# Redesigning a minibinder against Hin, one swap at a time

The target is the bacterial DNA-invertase Hin.

Target sequence: MTGQRIGYIRVSTFDQNPERQLEGVKVDRAFSDKASGKDVKRPQLEALISFARTGDTVVVHSMDRLARNLDDLRRIVQTLTQRGVHIEFVKEHLSFTGEDSPMANLMLSVMGALLQS

Starting minibinder, 94 residues: SLERLKRIYDKMMAAKDVDEKARLTVQFLREAADYIAARGTNQRLVEALRKRAPAFKAYYESMKKKGASKGALQKLVQQQANLGRVVYESILNN

Nobody has measured binding here: every structure and every effect described below was computed by a structure prediction model.

## 1. K51R

The first candidate changed K51, in the binder's third helix, to arginine. The lysine had no lasting contact with the target.

Once K51R was introduced, the binder was predicted to become neither tighter nor weaker, so the starting design remained the baseline. R51 only grazed the target's L106. The swap kept the positive charge and much the same length, which probably explains why so little changed.

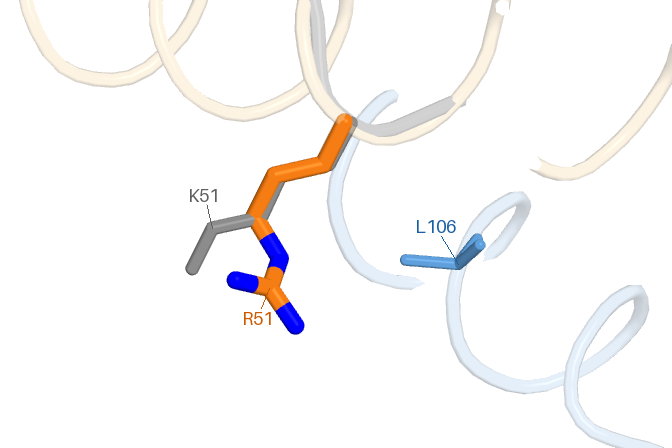
K51R beside the target's L106, with the old side chain in gray, the new one in orange and the target in blue. Only one of the repeated predictions is pictured each time, with dashes for its possible hydrogen bonds; the text counts only contacts that most of the models share.

## 2. R44A and Y59E

This candidate made two swaps at opposite ends of the third helix's contact surface. R44 hydrogen-bonded to the target's Q116, while Y59 hydrogen-bonded to D100 and lay against D100 and M103.

Predicted affinity for the target, with the baseline as reference, decreased greatly following R44A and Y59E, and the baseline stayed. The model could not place either new side chain reliably. Alanine cannot replace arginine's hydrogen bond, and glutamate brings a negative charge towards the acidic D100. Either could have contributed, and the pair cannot separate them.

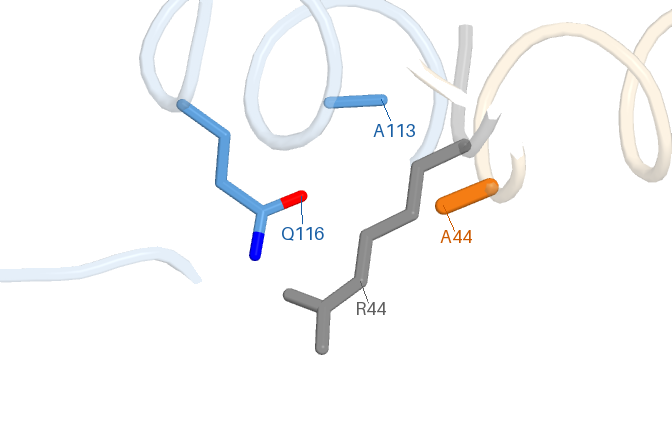
R44A near the target's A113 and Q116.

## 3. L83M and V87Y

Both swaps fell in the fourth helix. L83 sat against the target's L94, M107 and V110, a greasy patch, and V87 lightly touched V110 and L114.

The L83M and V87Y changes seemed to hurt badly in the prediction, and the baseline was kept. Neither new residue had a trustworthy position. Methionine is still nonpolar, so polarity is no explanation at 83. Tyrosine is much larger than valine and may have been hard to fit at 87, but the two effects were not isolated.

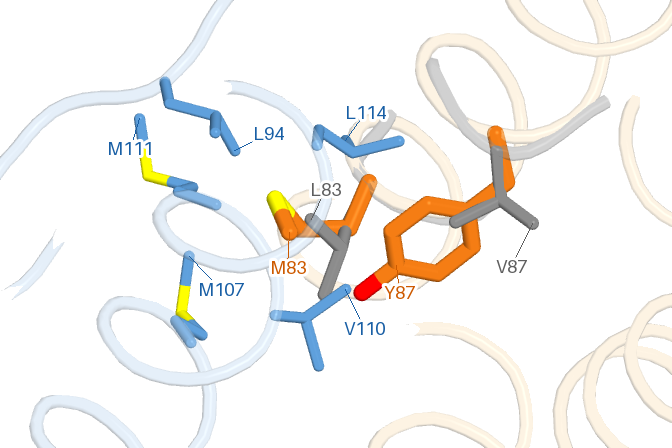
L83M and V87Y near the target's L94, M107, V110, M111 and L114.

## 4. L83E and V87T

The same two positions changed again, this time to more polar residues. In the baseline, L83 still packed on L94, M107 and V110, and V87 still brushed V110 and L114.

Once L83E and V87T were introduced, the binder was predicted to become a much weaker one, and the baseline held. E83 rested on M107, V110 and M111, losing L94, while T87 made only light contacts. The likely problem is a charged glutamate among nonpolar side chains, though V87T may have played a part.

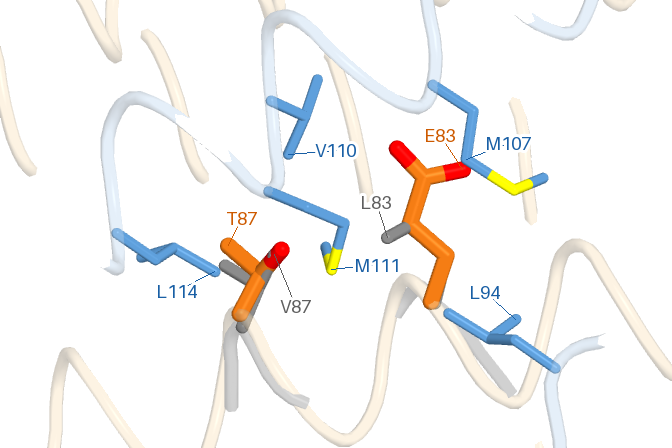
L83E and V87T near the target's L94, M107, V110, M111 and L114.

## 5. A48L and Y59M

Here the third helix received two nonpolar residues. A48 was a small contact against the target's S109 and V110; Y59 had its hydrogen bond to D100 and its contact with M103.

Predicted affinity, with the baseline as reference, fell sharply following A48L and Y59M, so the baseline stayed. The whole binder shifted on the target. L48 kept S109 but lost V110, M59 had no stable contact, and R52 lost its hydrogen bond to the backbone of M103. Leucine may be too bulky where alanine fitted, but the loss of the tyrosine could also be responsible.

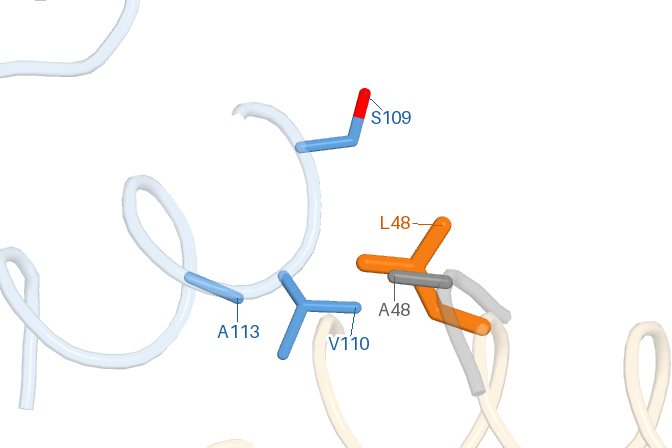
A48L near the target's S109, V110 and A113.

## 6. Q79T

Q79, in the fourth helix, was a busy residue. It packed on the target's L94, S95 and M107 and hydrogen-bonded to S95, through both its backbone and its side chain.

The Q79T change seemed to hurt severely, according to the model, and the baseline was unchanged. T79 had no dependable placement. Threonine is polar too, but shorter, so it probably could not cover the same contacts.

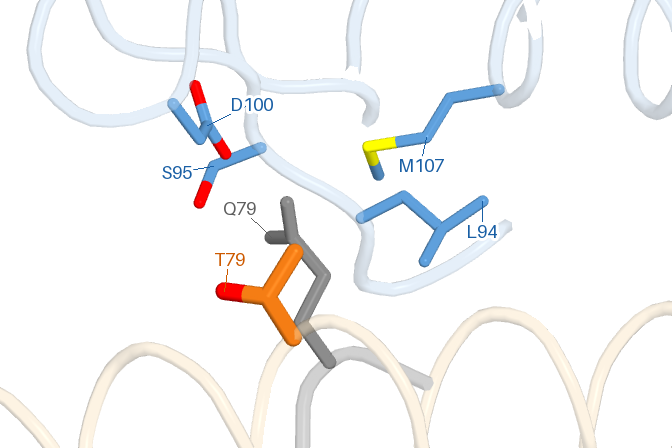
Q79T near the target's L94, S95, D100 and M107.

## 7. Y59E

This candidate tested Y59E without a partner. The tyrosine was still bonded to the target's D100 and packed on D100 and M103.

Once Y59E was introduced, the binder was predicted to become far weaker, and the baseline stayed. Again the model gave no reliable position for E59. Glutamate lacks the aromatic ring and would put a negative charge near D100, a likely source of repulsion. Since this swap alone was so costly, the earlier pair with R44A says little about R44.

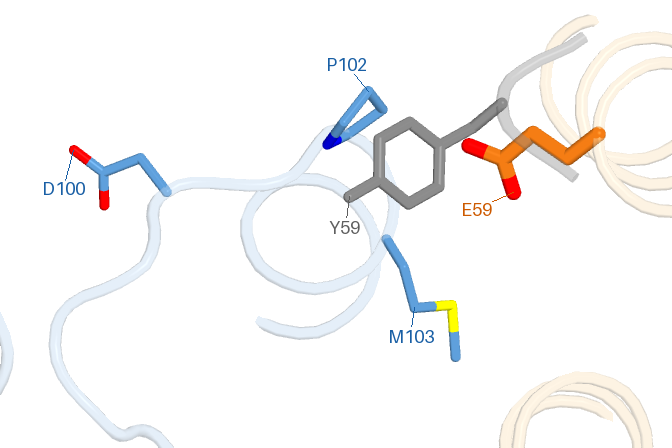
Y59E near the target's D100, P102 and M103.

## 8. Y59E and N82L

Y59E returned, now with N82L in the fourth helix. N82 packed on the target's H93 and hydrogen-bonded to its backbone.

Predicted affinity, with the baseline as reference, dropped heavily following Y59E and N82L; the baseline was retained. Neither new side chain was placed with confidence. Leucine cannot make the hydrogen bond that asparagine's side chain made, but Y59E was already damaging alone, so the cost of N82L remains unknown.

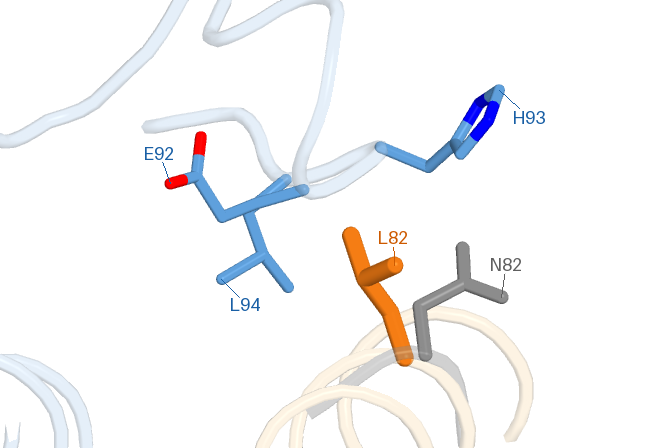
N82L laid onto the earlier design's pose, near the target's E92, H93 and L94.

## 9. R44K

R44, bonded to the target's Q116, now became lysine with no other change.

The R44K change seemed to do nothing in the prediction, and the baseline was not replaced. K44 lost the bond to Q116 and only skimmed A113. The positive charge was kept, and the hydrogen bond itself appears to have been worth little.

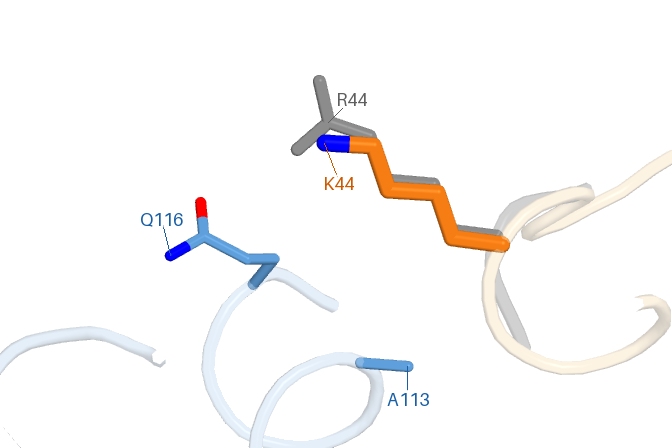
R44K near the target's A113 and Q116.

## 10. I36T and Q80N

One swap lay in the second helix, where I36 did not touch the target. The other was in the fourth, where Q80 made slight contact with M107.

Once I36T and Q80N were introduced, the binder was predicted to become a tighter one, and this candidate became the new baseline. T36 still touched nothing on the target and N80 still only brushed M107, while K51 now packed on L106. These contacts do not really explain the gain, and the two swaps were never separated.

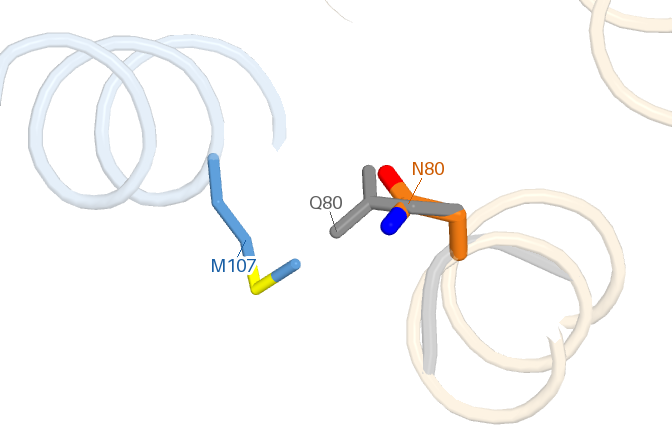
Q80N near the target's M107.

## 11. E47K and Y59Q

Both swaps were in the third helix. E47 was not in contact with the target, and in the new baseline Y59 packed on M103.

Predicted affinity, with the baseline as reference, decreased greatly following E47K and Y59Q, so the baseline stayed. K47 made no contact, yet Q59 packed on M103 and even hydrogen-bonded to D100. Contacts alone therefore do not account for the loss. Glutamine lacks tyrosine's aromatic ring, which may matter, but E47K cannot be excluded.

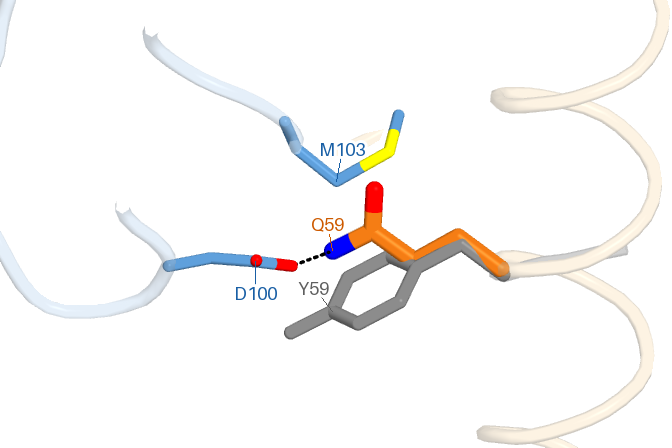
Y59Q near the target's D100 and M103.

## 12. R52L

R52, in the middle of the third helix, packed on the target's M103, L106 and M107 and hydrogen-bonded to the backbone of M103. Leucine took its place.

The R52L change seemed to help, by the model's estimate, and the baseline moved to this candidate. L52 gave up the hydrogen bond and M103 but settled against L106, M107 and V110, while the binder's L76 and N80 gained contacts with M103 and M107. A nonpolar side chain probably suits these nonpolar neighbors better than a charged one.

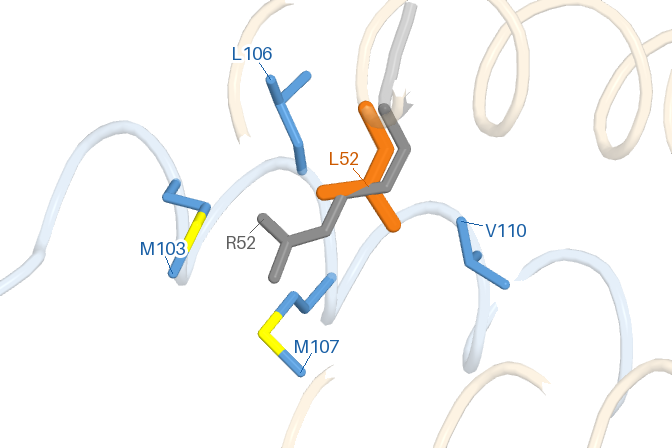
R52L near the target's M103, L106, M107 and V110.

## 13. L52F and V86I

The new L52 was swapped for phenylalanine, alongside V86I in the fourth helix. L52 packed on the target's L106, M107 and V110, and V86 on E92.

Once L52F and V86I were introduced, the binder was predicted to become a weaker one, and the baseline stayed. Both new residues touched more of the target than before, but K51, L76 and N80 lost their contacts. The larger side chains may have disturbed their surroundings; which one mattered is unclear.

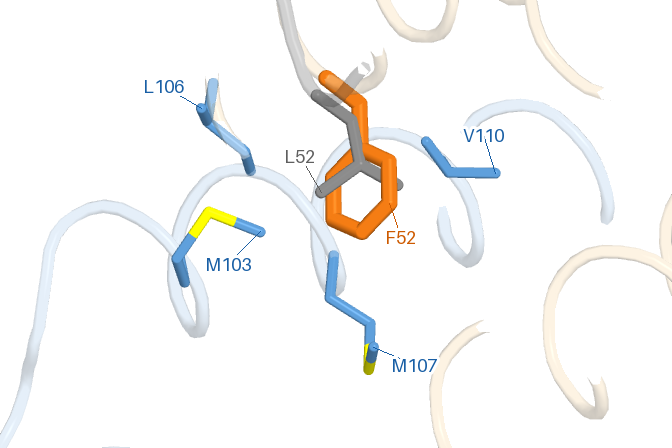
L52F near the target's M103, L106, M107 and V110.

## 14. N42A

N42 sits in a loop just before the third helix, with a hydrogen bond to the backbone of the target's A113. Alanine removed that polar group.

Predicted affinity, with the baseline as reference, was maintained following N42A, and the baseline carried on. A42 had no steady contact. The lost bond was probably a minor contributor.

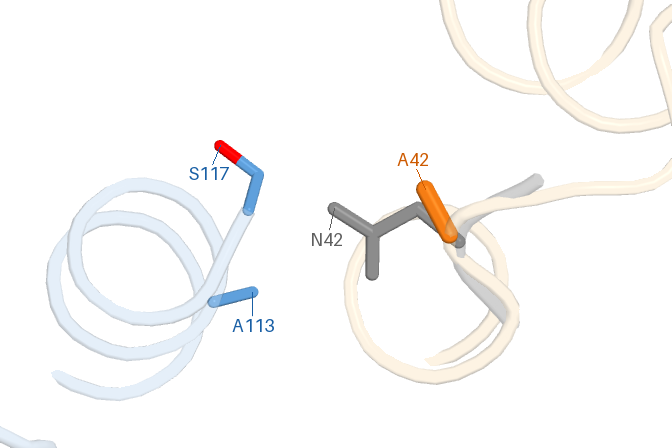
N42A near the target's A113 and S117.

## 15. L49I and Y59F

L49 packed on the target's V110, and Y59 on D100 and M103. Both swaps, in the third helix, were conservative.

The L49I and Y59F changes seemed to do nothing in the prediction, and the baseline was kept. I49 still packed on V110 and F59 on M103, though D100 was lost. Phenylalanine keeps the aromatic ring without the hydroxyl, which suggests that the ring matters more.

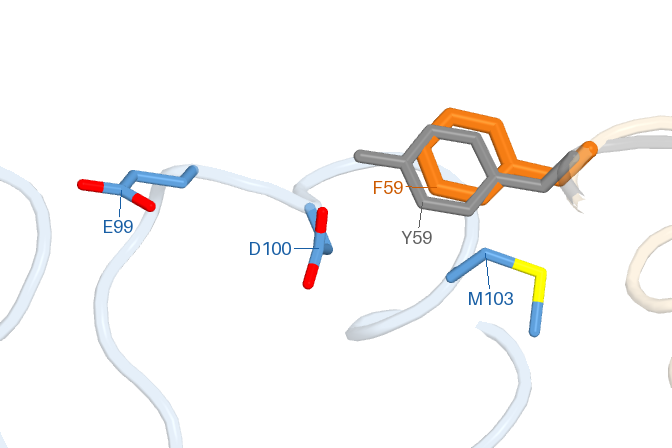
Y59F near the target's E99, D100 and M103.

## 16. A55M

A55, in the third helix, just grazed the target's L106. Methionine offered a longer nonpolar side chain.

Once A55M was introduced, the binder was predicted to become neither tighter nor weaker, and the baseline stood. M55 packed on P102, M103 and L106, but L52 lost V110 and N80 lost M107. The gains and losses may have cancelled out.

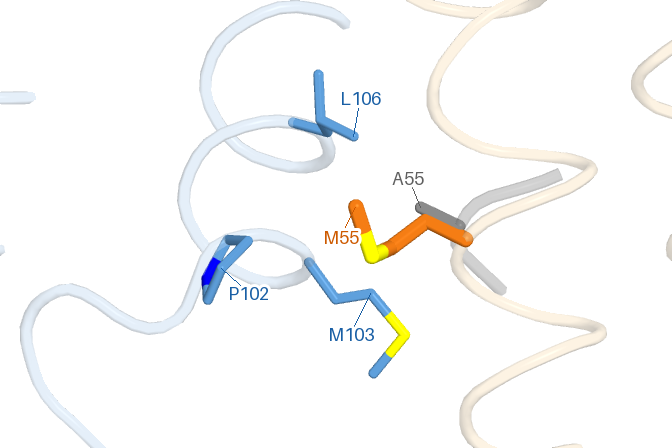
A55M near the target's P102, M103 and L106.

## 17. N42S

The loop residue N42, bonded to the backbone of the target's A113, was now changed to serine.

Predicted affinity, with the baseline as reference, held steady following N42S, leaving the baseline in place. S42 made no lasting contact. As with alanine, losing the bond carried no visible cost.

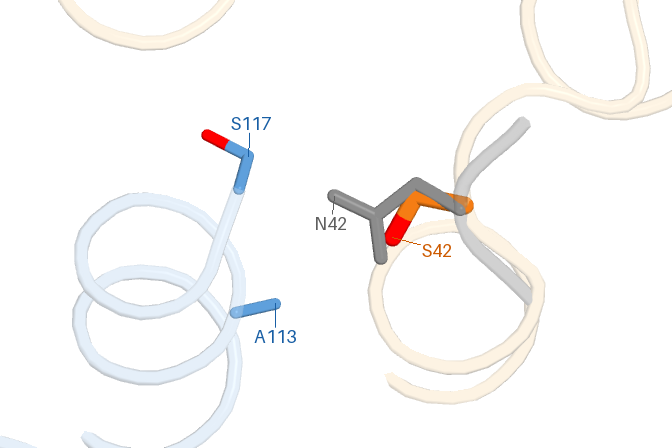
N42S near the target's A113 and S117.

## 18. L49W

L49, packed on the target's V110, was replaced by tryptophan.

The L49W change seemed to hurt badly, in the model's view, and the baseline remained. W49 hardly met V110, and contacts made by N42, L52 and L76 disappeared. Tryptophan's bulk was probably too much for this spot.

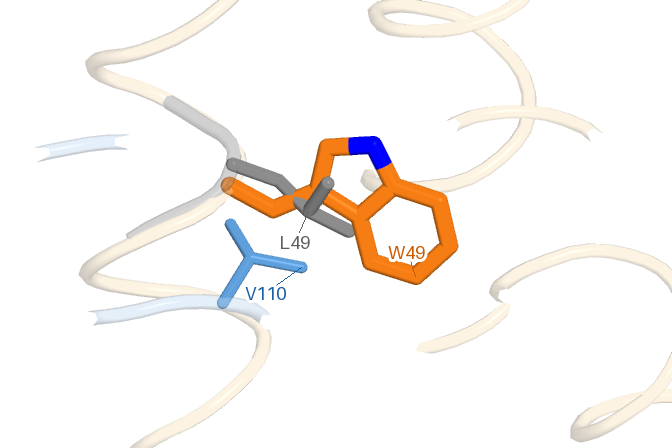
L49W near the target's V110.

## 19. A55L

A55, with its faint contact to the target's L106, was swapped for leucine.

Once A55L was introduced, the binder was predicted to become neither tighter nor weaker, so the baseline did not change. L55 packed on P102, M103 and L106, while R44, L52 and N80 each lost a contact. As with methionine, local gains may have been offset elsewhere.

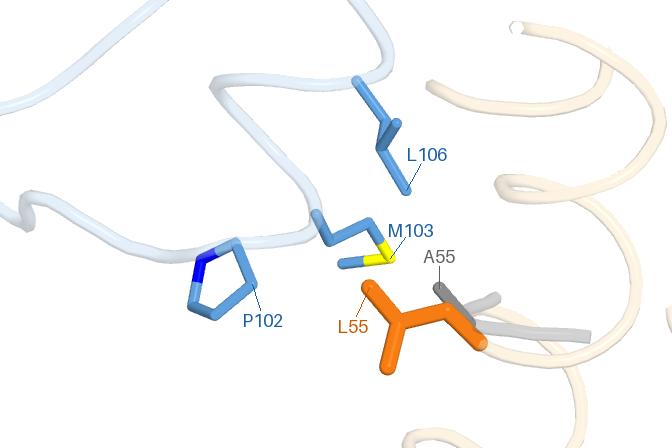
A55L near the target's P102, M103 and L106.

## The best design

The best design carried I36T, Q80N and R52L, and was predicted to bind far more tightly than the start.

Final sequence: SLERLKRIYDKMMAAKDVDEKARLTVQFLREAADYTAARGTNQRLVEALRKLAPAFKAYYESMKKKGASKGALQKLVQQNANLGRVVYESILNN

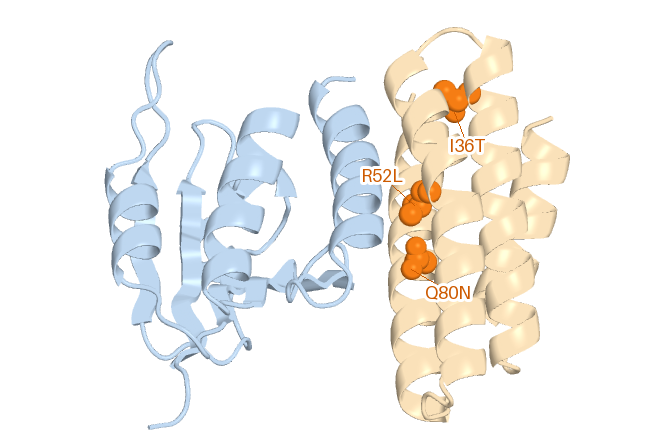
The whole final complex, with the target in pale blue, the binder in pale orange and the side chains that differ from the start, T36, L52 and N80, as orange spheres.

## What this target wants from a binder

The predictions favor a nonpolar center on the binder's third and fourth helices, facing Hin's M103, L106, M107 and V110. At position 52, leucine was preferred to arginine; phenylalanine came out worse, though only alongside V86I. Position 49 accepted leucine, and isoleucine in a pair, but not tryptophan. Leucine is the safe choice at 83, where both replacements failed in company with a change at 87. Small A48 also looks worth keeping, though its one replacement came with Y59M.

Position 59 favors an aromatic ring near M103. Phenylalanine was tolerated, glutamate was clearly harmful, and methionine and glutamine appeared only in failing pairs. Q79 should stay, for its reach and its bonds to S95. N82 bonds to the backbone of H93, but its own importance is unresolved.

The edge is more forgiving: the bonds from R44 to Q116 and from N42 to A113 looked dispensable. Filling out A55 brought contacts without predicted benefit. Avoid negative charge near D100, charge in the nonpolar center and oversized side chains at position 49, and do not assume that more contacts mean tighter binding.